The target is a bacterial cytotoxin, and the binder is a 92-residue minibinder. The site is a largely helical face of the toxin, where aromatic and small side chains lie among lysines, and the binder meets it mainly with a β-sheet. All structures and binding effects here come from computation rather than measurement.

Target sequence: MISRNFIIPKSIQKKLKKFPKEIRAKFYWALGILLKNPSYPSLRHKKIESSEDLWEFSITMNYRAVYKLLNENTVLITNIGTHDIL

Starting binder: MPRKVKKMKKLAKKLEKKYNAEVVYFKEKHKDQIYDVFPIILEQEDGLERIIIVVIDDKNNALIIKLGPSKNKELDKIAEKILKDVEKIAKE

The predicted pose of the binder on its target:
């Protein structure tokens, strides 16, 4: 059983609340999928090449989330935003 | 709008009212199957969001994905009630 935890910092929670309701819902859907199956195709899950410990996954075609893996068992969301921010 | 989509949107509104929650409905396609997906966003006393995601397949089978502490018995009870409500409505 793969039982990973997640942490969404307050600053990221504030960001999420400013997004359209549909995007917030799809973020939680994508997060739930990520915790169980990072290889799910629509996630387009990949490691960020310029970073030692950052990963990204798609929320929608336009929105992405960035996370850091803590202790192999915890996903710490470090950023969310549109593709163009990157 | 197709009759199933209207039914699912009505389900989302019923869940919002009953659980005082924010509910969004969308379709997800995976491996040639279409799923109806309902993220249910609950806010708890500690300010952290608790998430219950209901997924209904094309045969009207429902399952729950919980995002939050695994030891939260209150969340488990709410999820069971939501699943029962969804199964009843999906069979209508």
């Amino acid at each position: 059983m793969i039982s990973r935890n997640f942490i969404i910092p307050k600053s990221i929670q504030k960001k999420l609340k400013k997004f359209p309701k549909e995007i917030r819902a799809k973020f939680y859907w994508a997060l739930g999928i990520l915790l169980k199956n990072p290889s799910y195709p629509s996630l387009r899950h990949k490691k960020i090449e310029s970073s030692e410990d950052l990963w990204e996954f798609s929320i929608t075609m336009n929105y992405r989330a960035v996370y850091k893996l803590l202790n192999e068992n915890t996903v710490l969301i470090t950023n969310i935003g549109t593709h163009d921010i990157l | 709008m197709p009759r199933k989509v209207k039914k699912m949107k009505k389900l989302a509104k019923k869940l919002e009212k009953k659980y005082n929650a924010e509910v969004v409905y969308f379709k997800e396609k995976h491996k040639d199957q279409i799923y109806d997906v309902f993220p249910i966003i609950l806010e708890q006393e500690d300010g952290l969001e608790r998430i219950i995601i209901v997924v209904i397949d094309d045969k009207n089978n429902a399952l729950i994905i919980k995002l939050g502490p695994s030891k939260n018995k209150e969340l488990d009870k709410i999820a069971e009630k939501i699943l029962k409500d969804v199964e009843k409505i999906a069979k209508e």

Each mutant is built on the current lead, initially the starting binder, and compared with it.

The first mutant is E22M/I41E. Binder E22, in strand 1, packs against target K21 and forms a salt bridge with R24, while binder I41, in strand 2, touches target Y28. In the model, E22M/I41E appears to impair binding severely, and no reliable pose emerges. Removing a charge pair and putting a carboxylate at a hydrophobic contact could each be costly.

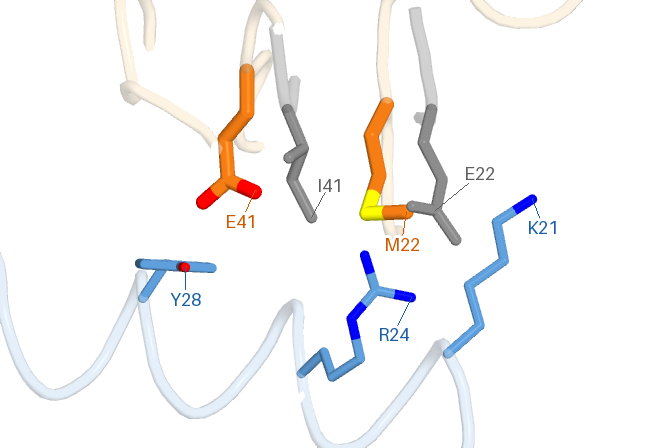
E22M/I41E laid onto the earlier pose near target K21, R24 and Y28, with old side chains gray, new ones orange and target residues blue. Only one of the repeated predictions is pictured each time, with dashes for its possible hydrogen bonds; a bond that most other predictions lack is treated as absent in the text.

Let's talk about L67I. Binder L67, in strand 4, lies against target F6, Y28 and G32. The mutation is predicted to hurt binding. Isoleucine keeps only the F6 contact, probably because branching nearer the backbone changes its reach, even though it is just as large as leucine.

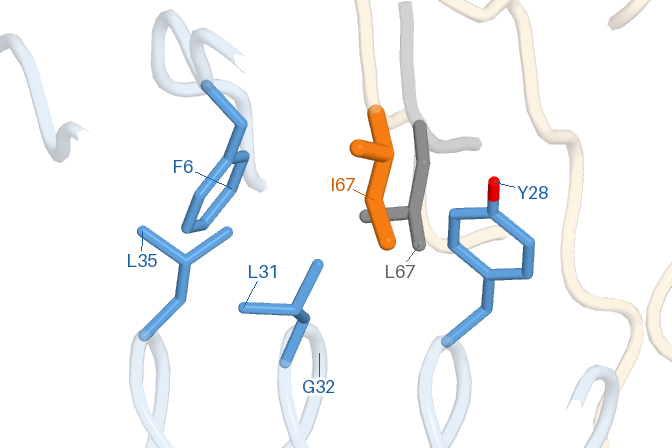
L67I with target F6, Y28, L31, G32 and L35.

Binder V23, in strand 1, only grazes target K21. Predicted consequence of V23Q: greatly weakened binding. Glutamine makes no lasting target contact, and the pose shifts. A few contacts form elsewhere, but binder E16 loses its salt bridge to target K21 and binder E28 its hydrogen bond to target Y40. The valine may support the binder's own fold.

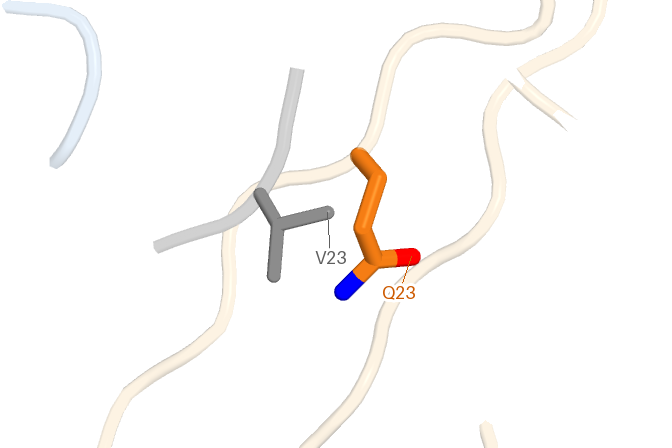
V23Q, with no target residue near enough to draw.

In E28M/L48P, the original binder E28 in strand 1 packs against target W29 and hydrogen-bonds to Y40, while loop residue L48 brushes target Q13. On this prediction, the pair would make binding weaker. Methionine keeps the W29 contact but loses the hydrogen bond, proline still just brushes Q13, and binder I41 leaves target Y28. Either the missing polar contact or a stiffer loop could be responsible.

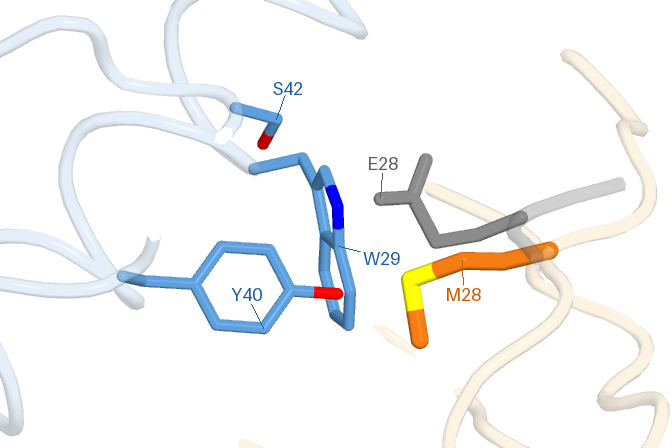
E28M with target W29, Y40 and S42.

F26M replaces a strand 1 ring that rests on target K26 and W29. This mutation in the binder weakens modelled binding. Methionine keeps both contacts and adds target A25, but the pose shifts, and binder E28 trades its hydrogen bond to target Y40 for a salt bridge with target K26. A rigid ring may seat the sheet better than a flexible chain.

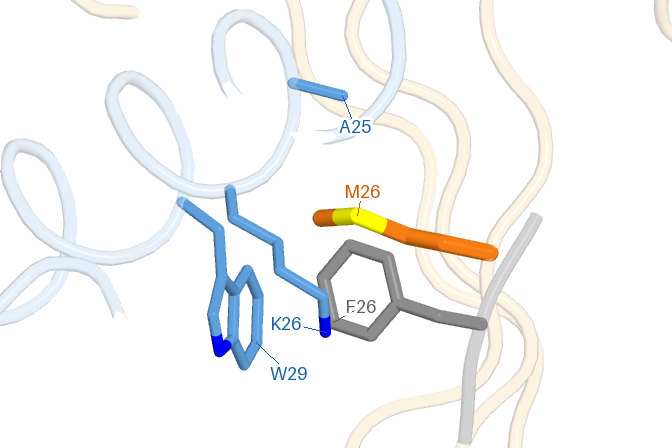
F26M with target A25, K26 and W29.

E16D/F26Y alters binder E16 in helix 1, which pairs with target K21, and binder F26, which lies on target K26 and W29. Basically, it pushes predicted binding far downward, leaving no trustworthy pose. Aspartate may be too short for the salt bridge, or tyrosine's hydroxyl may fit poorly; this mutant cannot separate the two.

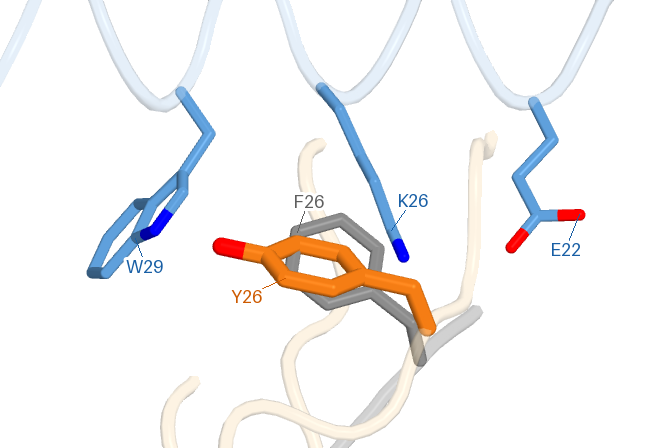
F26Y laid onto the earlier pose near target E22, K26 and W29.

F26V/L67V changes the binder's ring on target K26 and W29, along with its leucine on target F6, Y28 and G32. The pair appears to impair computed binding drastically, again without a dependable pose. Both side chains shrink, plausibly leaving gaps at two hydrophobic contacts.

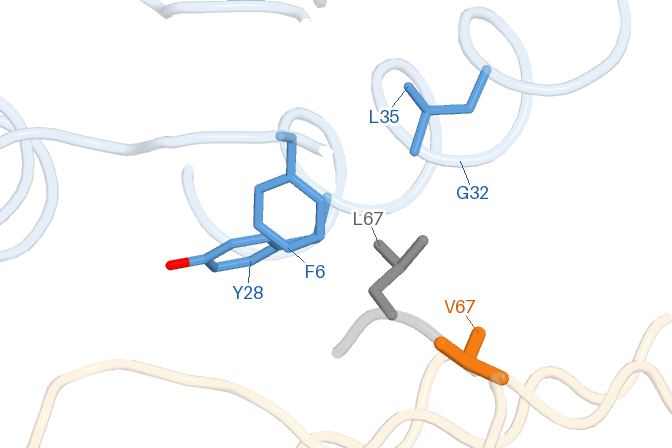
L67V laid onto the earlier pose near target F6, Y28, G32 and L35.

Let's talk about H30N/I51V. Binder H30, in strand 1, packs against and hydrogen-bonds to target Y40, and binder I51, in strand 3, touches target Y28. The pair is predicted to help binding, and this mutant becomes the current lead. N30 touches Y40 without the hydrogen bond, V51 keeps Y28, and binder E28 gains a hydrogen bond to target S42. Smaller side chains may let the sheet settle more favorably, though neither mutation can be credited alone.

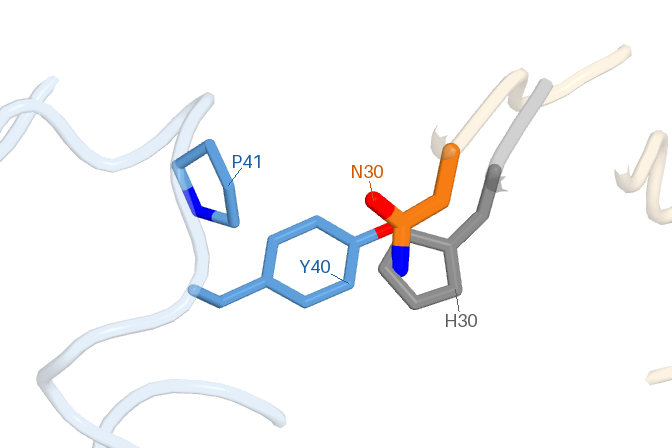
H30N with target Y40 and P41.

In the current lead, binder L67 still contacts target F6, Y28 and G32. Expected consequence of L67E: much weaker binding. Glutamate retains only F6 and the pose moves, costing binder E28 its bond to target S42 and binder E49 its packing on target Y28. A charge probably suits this nonpolar patch badly, and the isoleucine result suggests that shape matters too.

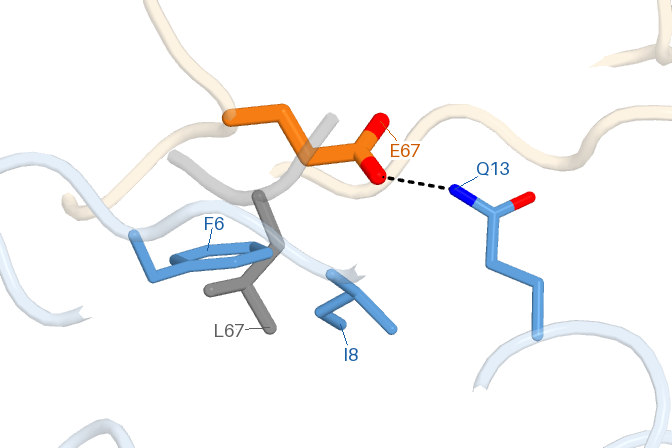
L67E near target F6, I8 and Q13, with the old binder laid onto the new pose.

Next is E28K/N30H. Binder E28 now packs against target W29 and Y40 and hydrogen-bonds to Y40 and S42, while binder N30 touches target Y40. On this prediction, the pair would make binding far weaker. Histidine regains its bond to Y40, but lysine keeps only the W29 contact. Losing the glutamate's hydrogen bonds is a plausible cause, although the mutations are not tested separately.

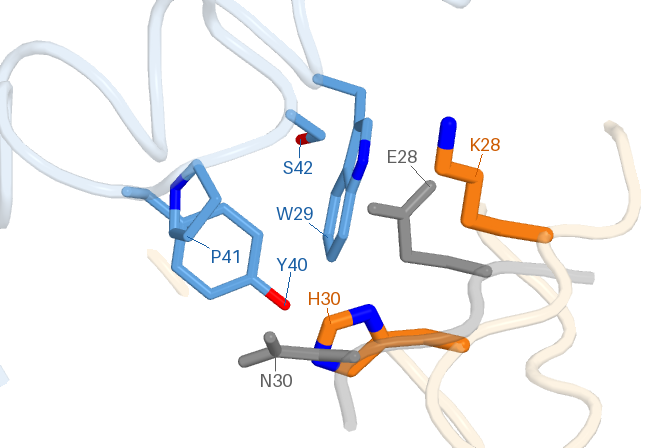
E28K/N30H with target W29, Y40, P41 and S42.

E28R/Q44Y replaces the same glutamate, with its contacts to target W29, Y40 and S42, and binder loop residue Q44, which hydrogen-bonds to target K17. This pair in the binder sharply weakens predicted binding. Arginine keeps only W29, and tyrosine finds no stable partner. Binder E43 gains a salt bridge to target K17 and binder F26 reaches target A25, apparently too little to offset the lost hydrogen bonds.

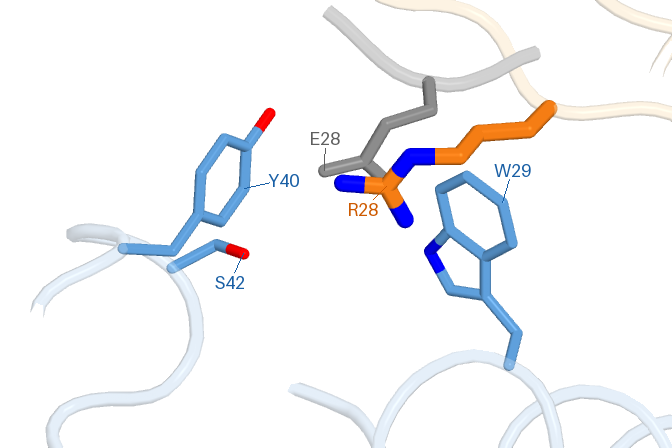
E28R with target W29, Y40 and S42.

P39V changes a strand 2 proline that sits against target A25. Basically, it pushes computed binding upward, and the mutation joins H30N/I51V in the current lead. Valine keeps the A25 contact, while binder L48 now packs against target Q13 and binder I65 against target G32. Valine favors β-strands and supplies the backbone NH that proline lacks, so a more regular sheet may explain these distant gains.

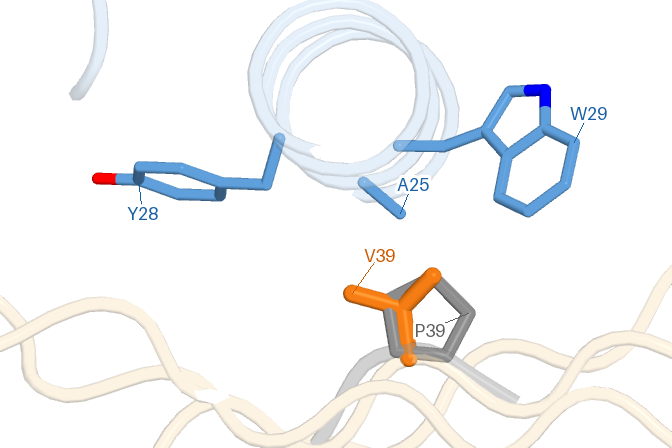
P39V with target A25, Y28 and W29.

L48S replaces a binder loop leucine that now contacts target I8 and Q13. In the model, it appears to have essentially no effect on binding, so the current lead stays. Serine merely skims Q13 and binder I65 leaves target G32, but the backbone of binder G47 gains a hydrogen bond to target K17. The changes may roughly cancel.

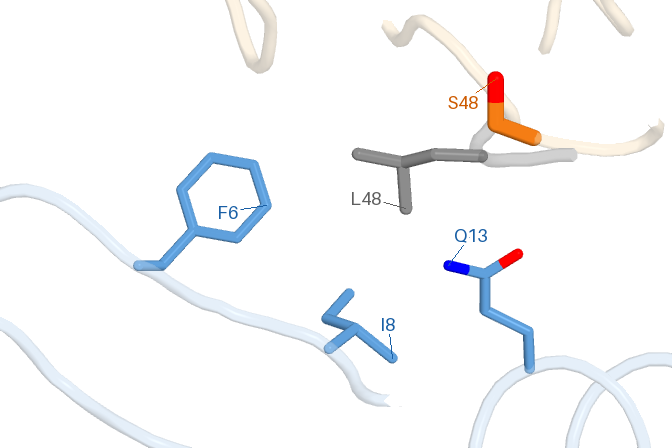
L48S with target F6, I8 and Q13.

Let's talk about E28D/V37I. Binder E28 engages target W29, Y40 and S42, and binder V37, in strand 2, touches target W29. The pair is expected to hurt binding badly. Aspartate holds Y40 but loses W29 and S42, while isoleucine keeps W29 and adds target I33. The pose shifts, bringing binder Y35 onto target I33 and K36 but pulling binder E16 and V24 off target K21. The shorter acid may draw the sheet out of position, though the mutations are not separated here.

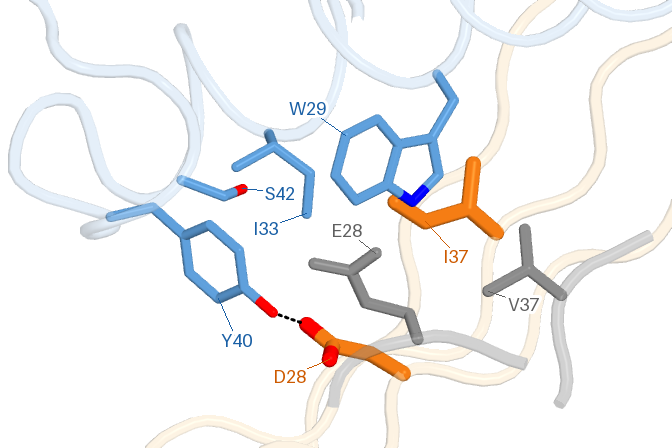
E28D/V37I with target W29, I33, Y40 and S42.

V37I/L48S alters the binder's valine on target W29 and its leucine on target I8 and Q13. Predicted consequence: binding is roughly preserved, and the current lead is unchanged. Isoleucine stays on W29, serine grazes target Q13 and K17, and binder G47 again makes its backbone bond to K17, perhaps compensating for the lost leucine packing.

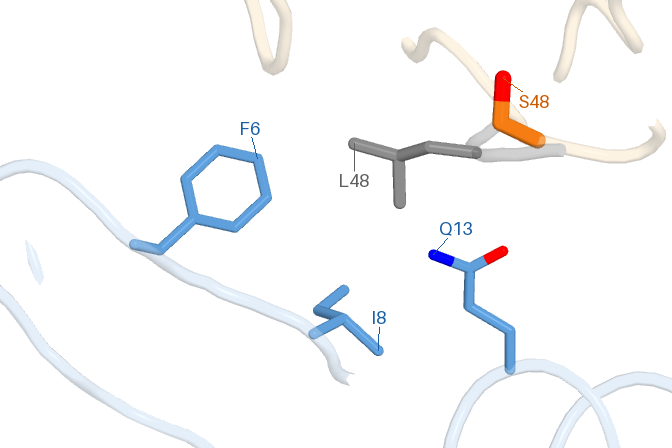
L48S in the double mutant, with target F6, I8 and Q13.

V37I alone adds a carbon to the binder valine that touches target W29. On this prediction, it would make binding about the same, and it is not carried forward. Isoleucine keeps that contact, while binder L48 slips off target Q13. There seems to be room for either side chain, which points to E28D, alone or in combination, as the problem in E28D/V37I.

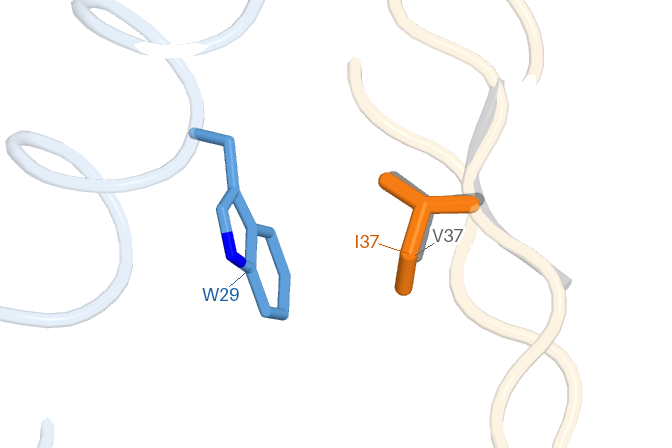
V37I with target W29.

I53Q replaces a strand 3 isoleucine lying against target W29. This mutation in the binder strongly weakens modelled binding. Glutamine still touches W29 and adds a hydrogen bond to the backbone of target Y28, but binder I65 loses target K36 and binder L67 loses target G32. The new bond probably cannot repay the cost of burying a polar group and loosening the nearby packing.

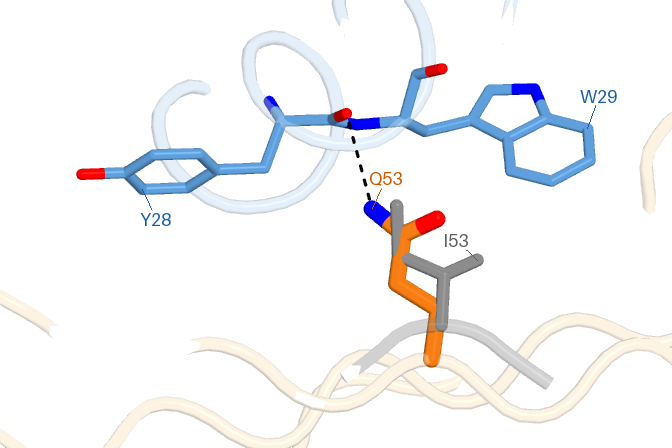
I53Q with target Y28 and W29.

The best design carries H30N/P39V/I51V. It has a confidently modelled interface and is predicted to bind far better than the starting binder.

Final binder: MPRKVKKMKKLAKKLEKKYNAEVVYFKEKNKDQIYDVFVIILEQEDGLERVIIVVIDDKNNALIIKLGPSKNKELDKIAEKILKDVEKIAKE

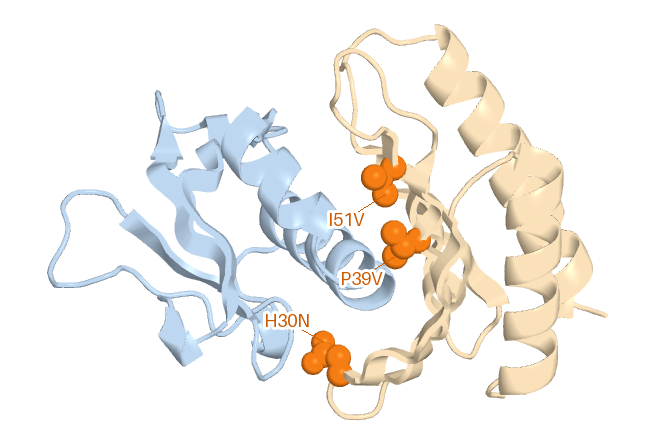
The final complex, with the target pale blue, the binder pale orange and the mutated side chains as orange spheres.

For this target, the predictions favor a hydrophobic sheet laid over its A25, Y28, W29 and G32. On the binder, they favor phenylalanine at 26, isoleucine at 53 and leucine at 67, with valine rather than proline at 39 and the pairing of N30 with V51. Binder position 37 accepts valine or isoleucine, 48 accepts leucine or serine, and 23 fares better as valine than glutamine despite making little contact.

Around that core, the predictions favor glutamate at binder position 28, which spans target W29, Y40 and S42; every mutant that replaces it fares worse, though each carries a second mutation. Binder E16 and E22, paired with target K21 and R24, are worth keeping with the same caveat. The changes to avoid are polar or charged groups in the hydrophobic center, reshaped side chains at binder positions 26 and 67, and added contacts that displace the existing ones.